# Recognition of the ribonuclease VapC by a helical minibinder

A lysine near the end of a helix is the landmark of this site on the bacterial ribonuclease VapC. Its charged tip can pair with acids, while its hydrocarbon stem offers a surface for nonpolar side chains. All structures and binding outcomes described here are computed, not measured.

The target sequence is: MVIDTSALVAILLGEPEAKKIARAIANDNKRLISAFSFLKSSIVIESKKGEDGARELDLLINKIQLEIISMNSAQTEAARKAWREFGKGRHPAALNIGDCCAYALAKITGEPLLFKGDDFSKTDISLVSYLNQVHEEEKEEKEENSSLNSAEEQPDNQDG

The starting binder is: MSEVERELREAVRRMYDTDDESAVVDFLWPDASEEEKKKGRQKVLAALLVFRADMGKPPRFGKRVPEEELDELVEKFEKKLRRRFRAAIRRKQ

The two are predicted to dock like this:
């Protein structure tokens, strides 16, 4: 998955969406962020929470093994196209520069985008679904509760 | 309180003291490979983030939790982990 600034900030600020976002992150071991999105996250968090927030961001990045992807010319061109099609003042999706960078990385990698709000829902980008994750978790918890065996000895047997 | 509950609370306390989910992972899955423990750390971390979000609070990394708050957090998170990882807990009992 590609993680947008809005998702990362929601976790670090304890916003209502943080629960669904945390579950989404747990379900995918491939976690990417555009270098632009990371920089924006660091500015937002440090502006709101100071040095303690900056430390929390750095620890979270390491804990979830989030890969920061340098912006290259192919990503720049994809972001330029995203702004042309979906940009603020041009389309109801109203993507800003940071949104276009996250969109570009998701488009190039083929990875679904994890975000908060509705910014990308009016675009053609593949999105991480919160509804499917809630349903899968309920199913796994139900199956887990109906089984009393000791066959589940590995951490990858899921949360439940 | 059962011995498993007490031991899991000790692992959770160590997690808070060291800022490292590995203390919980090593308790829940002592025989797991390093690759499997990496996945387990991600599952325990997700459970911790969800736990904090349910309380309407951000994660608290890199800062020591006051002792008077720690006992309550350890108890509440231990209960969440027991519900979340029931198969691992059953193997301990």
């Amino acid at each position: 998955m590609v993680i947008d600034t809005s998702a990362l900030v929601a976790i670090l600020l304890g916003e209502p969406e943080a629960k669904k976002i945390a579950r989404a992150i747990a379900n995918d071991n491939k976690r990417l962020i555009s270098a632009f999105s990371f920089l924006k996250s660091s500015i937002v968090i440090e502006s709101k929470k100071g040095e303690d927030g900056a430390r929390e961001l750095d620890l979270l990045i390491n804990k979830i093994q989030l890969e920061i992807i340098s912006m290259n010319s192919a990503q720049t061109e994809a972001a330029r196209k995203a702004w042309r099609e979906f940009g603020k003042g041009r389309h109801p999706a109203a993507l800003n520069i940071g949104d276009c960078c996250a969109y570009a990385l998701a488009k190039i990698t083929g990875e679904p985008l994890l975000f908060k709000g509705d910014d990308f829902s009016k675009t053609d980008i593949s999105l991480v679904s919160y509804l499917n994750q809630v349903h899968e978790e309920e199913k796994e918890e139900k199956e887990e509760n109906s089984s009393l065996n000791s066959a589940e000895e590995q951490p990858d047997n899921q949360d439940g | 309180m059962s011995e498993v509950e007490r031991e899991l609370r000790e692992a959770v306390r160590r997690m808070y003291d060291t800022d490292d989910e590995s203390a919980v992972v090593d308790f829940l899955w002592p025989d797991a490979s390093e690759e499997e423990k990496k996945k387990g750390r991600q599952k325990v971390l997700a459970a911790l983030l969800v736990f904090r979000a349910d309380m309407g609070k951000p994660p608290r990394f890199g800062k020591r939790v006051p002792e008077e708050e720690l006992d309550e957090l350890v108890e509440k998170f231990e209960k969440k982990l027991r519900r979340r990882f029931r198969a691992a807990i059953r193997r301990k009992q």

That lysine is the target's Lys63, salt-bridged to the binder's Asp19 and Glu21 and flanked by its Leu45 and Phe61. Every change below is made in the binder, and each variant is built on the baseline, the best design so far.

## Helix 3 and the following loop

The first variant combines Glu36→Phe and Gly56→Tyr. Glu36 has no lasting target contact, and Gly56 grazes the target's Gly14. Once these changes are made, the predicted interaction is severely undermined. Phe36 reaches the target's Leu148 and Tyr56 finds no partner, while the binder moves and its Gln42 loses its hydrogen bonds. Losing a flexible glycine may distort the loop, though neither change is isolated.

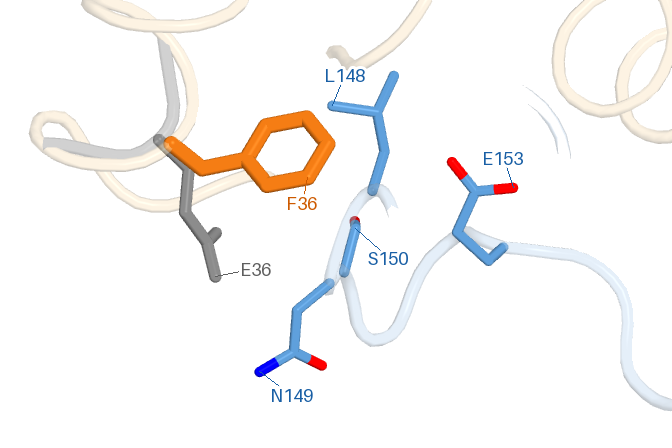
Glu36→Phe near the target's Leu148 and Asn149, with the old binder laid onto the new pose, the old side chain gray, the new one orange and target residues blue. Dashes in these pictures mark polar contacts in a single prediction; the discussion ignores those that don't recur across predictions.

Next come Ala46→Ile, Pro58→Leu and Arg90→Lys. Ala46 rests on the target's Ala26, Pro58 skims the stretch from Ile11 to Gly14, and Arg90 brushes Asn145 and Asn149. Against the target, this form is predicted to perform far worse than the baseline. No reliable binding arrangement emerges. A branched isoleucine may crowd the spot where two alanines meet.

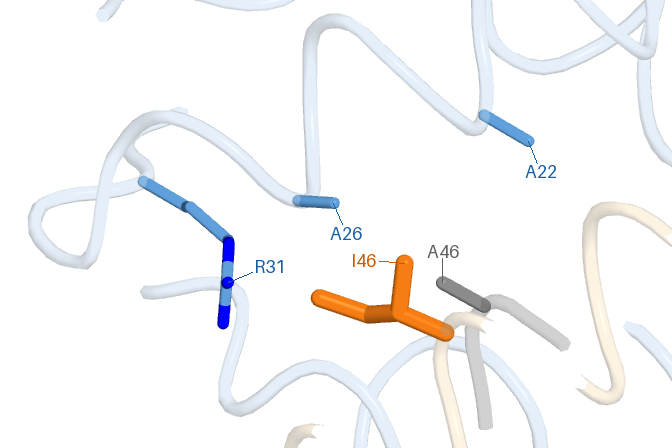
Ala46→Ile with the target's Ala22, Ala26 and Arg31.

## Around the target's Lys63

Glu21→Gly, Gln42→Phe and Lys43→Ser are made together. Glu21 pairs with the target's Lys63, Gln42 hydrogen-bonds to Arg31 and the Lys63 backbone, and Lys43 has no regular partner. For this variant, the modelled interface binds far worse. The binder cannot be placed with confidence. The missing acid, a helix-weakening glycine and the bulky ring are all plausible causes.

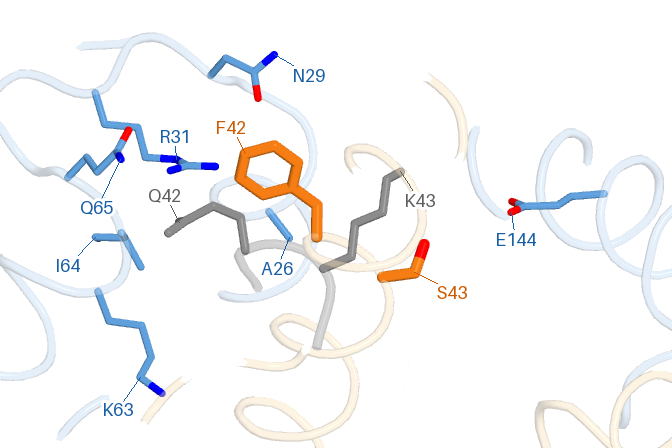
Gln42→Phe and Lys43→Ser with the target's Ala26, Arg31, Lys63 and Ile64.

Another variant pairs Phe61→Tyr with Arg83→Glu. Phe61 lies against the target's Glu56, Leu59, Leu60 and Lys63, and Arg83 lightly touches Glu141. Following these changes, the target is expected to be bound far worse than by the baseline. The model finds no convincing complex. A hydroxyl may be costly to bury among leucines, and the new acid may repel the target's Glu141.

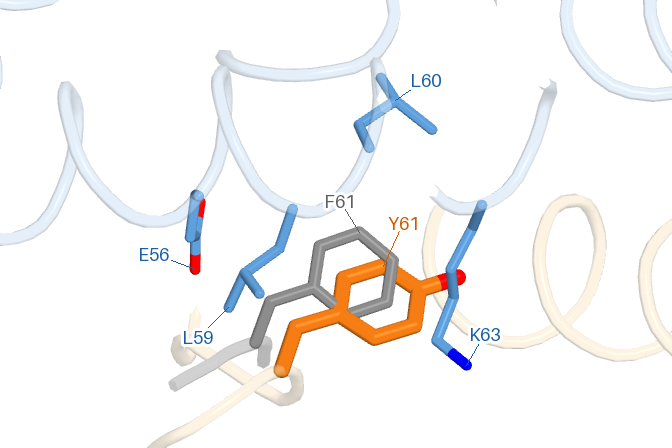
Phe61→Tyr with the target's Glu56, Leu59, Leu60 and Lys63.

## The margins of the interface

Glu36→Arg reverses a charge that has no lasting partner. Once it is made, the predicted interaction is about as strong as before, and the baseline stands. The binder repositions, and Arg36 meets Pro155 in the target's tail. Charge seems to matter little at this peripheral position.

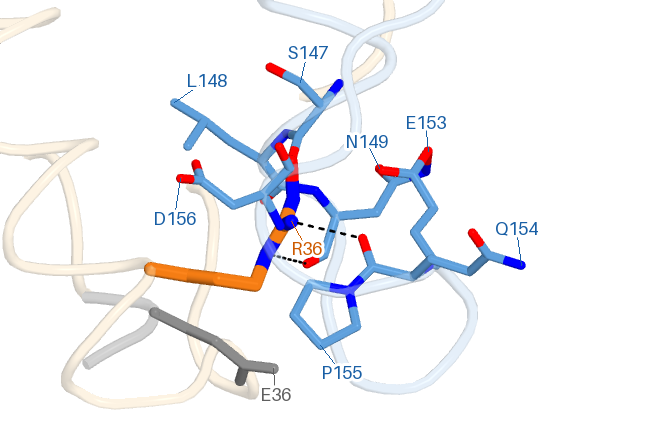
Glu36→Arg near the target's Gln154, Pro155 and Asp156, with the old binder laid onto the new pose.

Met55→Gln alters a loop residue that does not engage the target. The Gln55 form is predicted to perform worse than the baseline. The binder settles differently, yet glutamine makes no steady contact either, so the contacts leave the loss unexplained.

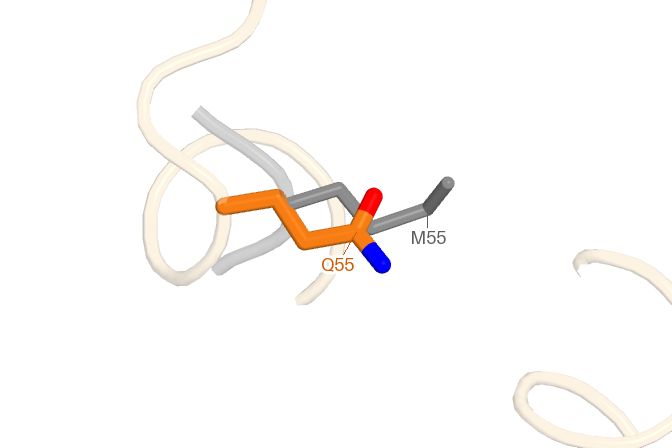
Met55→Gln, with no target residue close enough to be drawn.

Lys43→His replaces another residue without a regular partner. For this variant, the computed interface binds worse. Histidine also stays unengaged, but the binder moves and its own Lys63 approaches the target's Arg55. Repulsion between these positive charges may contribute.

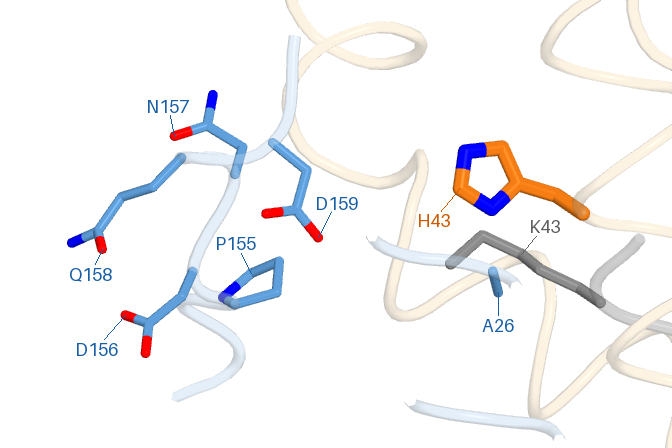
Lys43→His with the target's Ala26 and tail residues Pro155 to Asp159.

Pro58→Leu returns, now with Arg90→Glu. The old residues only graze the target, Pro58 around Leu12 and Arg90 at Asn145 and Asn149. Following these changes, the target is predicted to be bound worse. Leu58 leans on the target's Leu12 and Glu90 has no partner, while the displaced binder loses the hydrogen bond from Gln42 to the target's Lys63 backbone. The new nonpolar contact apparently does not repay the rearrangement.

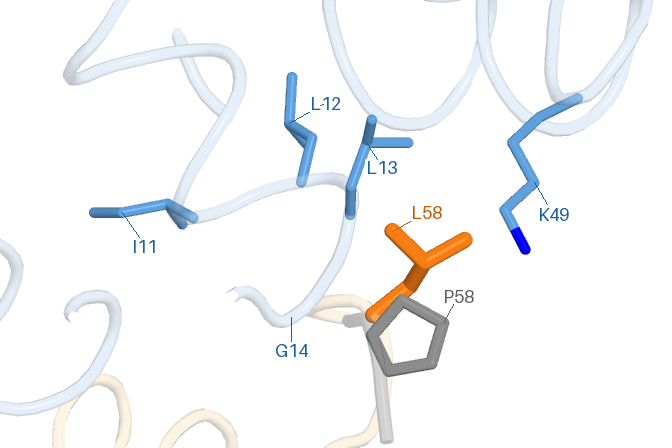
Pro58→Leu with the target's Ile11 to Gly14 and Lys49.

## Around the target's Lys19

Glu21→Gln, Ala32→Val and Asp54→Gln come as a set. Glu21 and Asp54 form salt bridges with the target's Lys63 and Lys19 respectively, while Ala32 makes no steady contact. Once these changes are made, the modelled interaction is badly weakened. No dependable arrangement remains. Amides cannot supply the charge the lysines attract, which is the likeliest explanation.

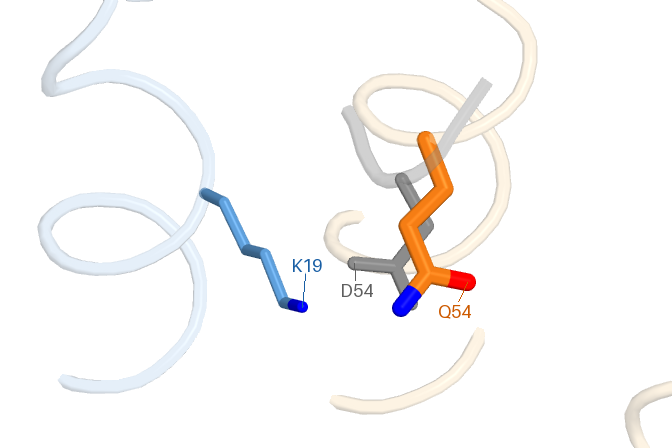
Asp54→Gln with the target's Lys19.

Lys43→Arg is then combined with Ala53→Glu. Lys43 is unengaged, whereas Ala53 fits against the target's Ala18 and Lys19. This form is predicted to perform far worse than the baseline. Its position on the target is uncertain. Glutamate may be too large for this close approach, even beside a lysine, though the arginine could share responsibility.

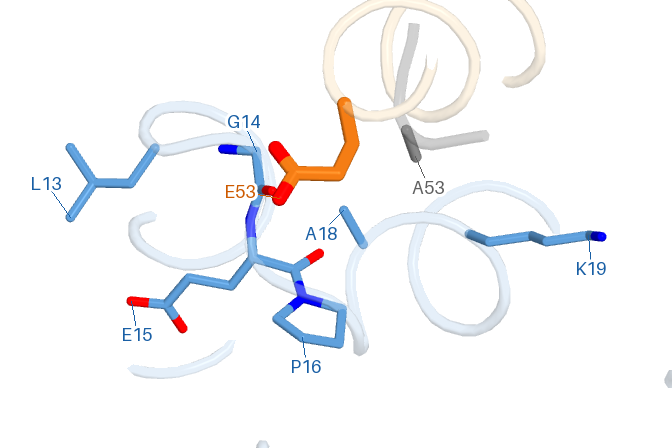
Ala53→Glu near the target's Glu15, Ala18 and Lys19, with the variant laid onto the earlier design's pose.

## The framework behind the binding face

Val65→Pro and Ala88→Met alter a loop and helix 5, where neither old residue holds the target. For this variant, the interface is predicted to bind better, and it becomes the baseline. The new residues make no lasting contact either, but the binder adjusts and its Phe61 gains a backbone hydrogen bond to the target's Glu56. Proline may stiffen the nearby loop, although the pair is not tested separately.

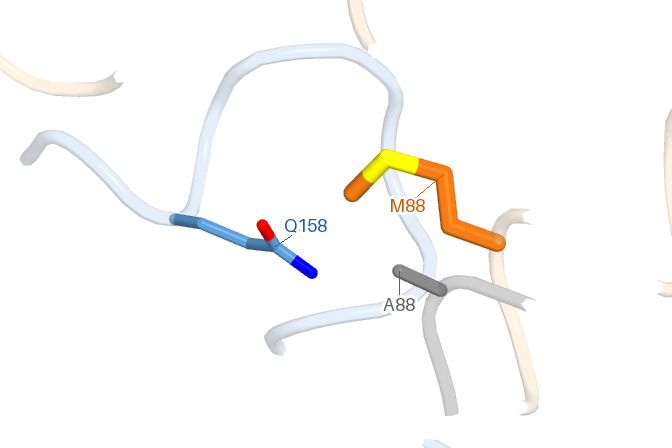
Ala88→Met with the target's Gln158.

Met15→Ala shortens a helix 1 side chain with no steady target contact. Following this change, the target is expected to be bound far worse than by the baseline. No credible complex is found. Interface contacts do not explain this; the methionine may support the binder's own fold.

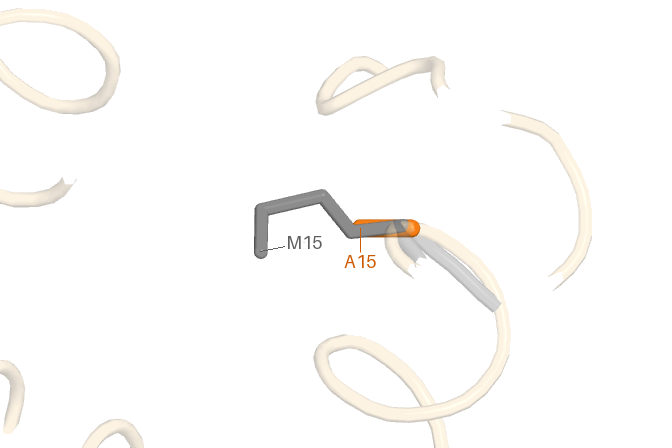
Met15→Ala, with the variant laid onto the earlier design's pose and no target residue close enough to be drawn.

## The Ile64 patch and the flanking helix

Glu7→Arg, Asp19→Asn and Gln42→Ile arrive together. Glu7 is unengaged, Asp19 holds the target's Lys63 by a salt bridge and a backbone hydrogen bond, and Gln42 hydrogen-bonds to Arg31 and the Lys63 backbone. Once these changes are made, the predicted interaction is strengthened, and all three are carried forward.

Arg7 remains free, and Asn19 keeps the backbone bond without the salt bridge. Ile42 trades hydrogen bonds for packing against the target's Ala26, Ile64 and Gln65. As the binder resettles, its Leu49 meets the target's Ile11 and Ala22, while its Leu45 leaves Ile64 and its Ala46 leaves Ala26. Better nonpolar fit may explain the gain, but no single change can be credited.

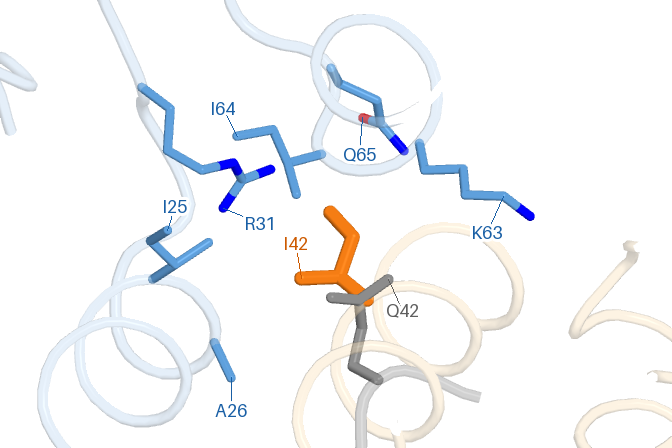
Gln42→Ile with the target's Ala26, Arg31, Ile64 and Gln65.

Phe85→Ile is paired with Ala87→Met. In the baseline, Phe85 touches the target's Gln158 and Ala87 has no partner. This form is predicted to perform worse. Ile85 loses the contact and Met87 reaches the target's Glu140, while the binder moves and its Arg60 loses a salt bridge to the target's Asp52. That lost pairing may outweigh the added packing.

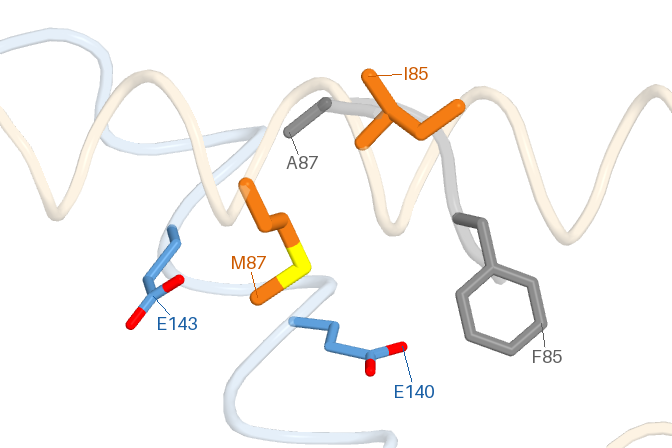
Ala87→Met and Phe85→Ile near the target's Glu140 and Glu143, with the old binder laid onto the new pose.

Ile42→Val trims the side chain lying against the target's Ala26, Ile64 and Gln65. For this variant, the modelled interface binds better, and the change is kept. Val42 sits against the target's Arg31 and Ile64, and the binder's Lys38 gains a backbone hydrogen bond to Gln65. The smaller branch probably lets helix 3 seat more snugly.

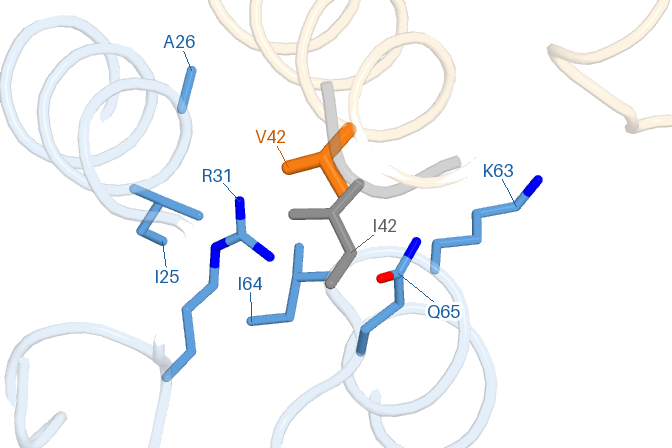
Ile42→Val with the target's Ala26, Arg31, Ile64 and Gln65.

## What the site asks of a binder

The best design carries Glu7→Arg, Asp19→Asn, Gln42→Val, Val65→Pro and Ala88→Met. It has a confidently modelled interface and is predicted to bind far better than the starting binder.

Its sequence is: MSEVERRLREAVRRMYDTNDESAVVDFLWPDASEEEKKKGRVKVLAALLVFRADMGKPPRFGKRPPEEELDELVEKFEKKLRRRFRAMIRRKQ

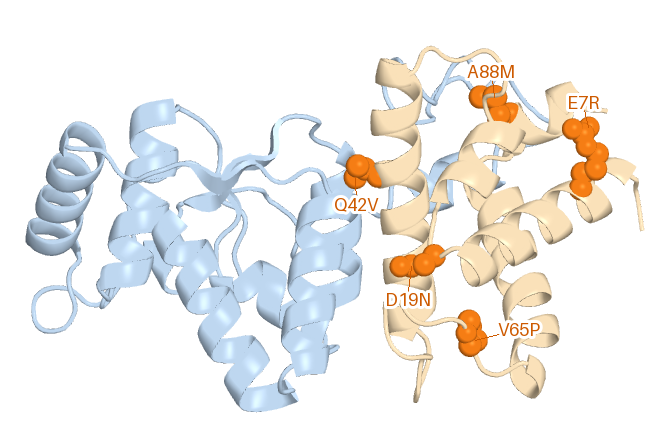
The final complex, with the target pale blue, the binder pale orange and side chains that differ from the start as orange spheres.

The predictions favor surrounding the target's Lys63 with an acid at binder position 21, a backbone hydrogen bond from position 19, and nonpolar Leu45 and Phe61, whose ring also covers the target's Leu59 and Leu60. The clearest preference is at position 42, where valine outdoes isoleucine beside the target's Ile64. Further along helix 3, Leu49, Val50 and a small Ala53 cover the target's surface from Ile11 to Arg23. The binder's Asp54 and Arg60 complement the target's Lys19 and Asp52.

The predictions argue against enlarging the binder's Ala46 or Ala53, neutralizing Glu21 or Asp54, and adding a hydroxyl to Phe61, although each warning comes from combined changes. Single changes also caution against replacing Met15 with alanine, Met55 with glutamine or Lys43 with histidine, even though none of these residues steadily touches the target.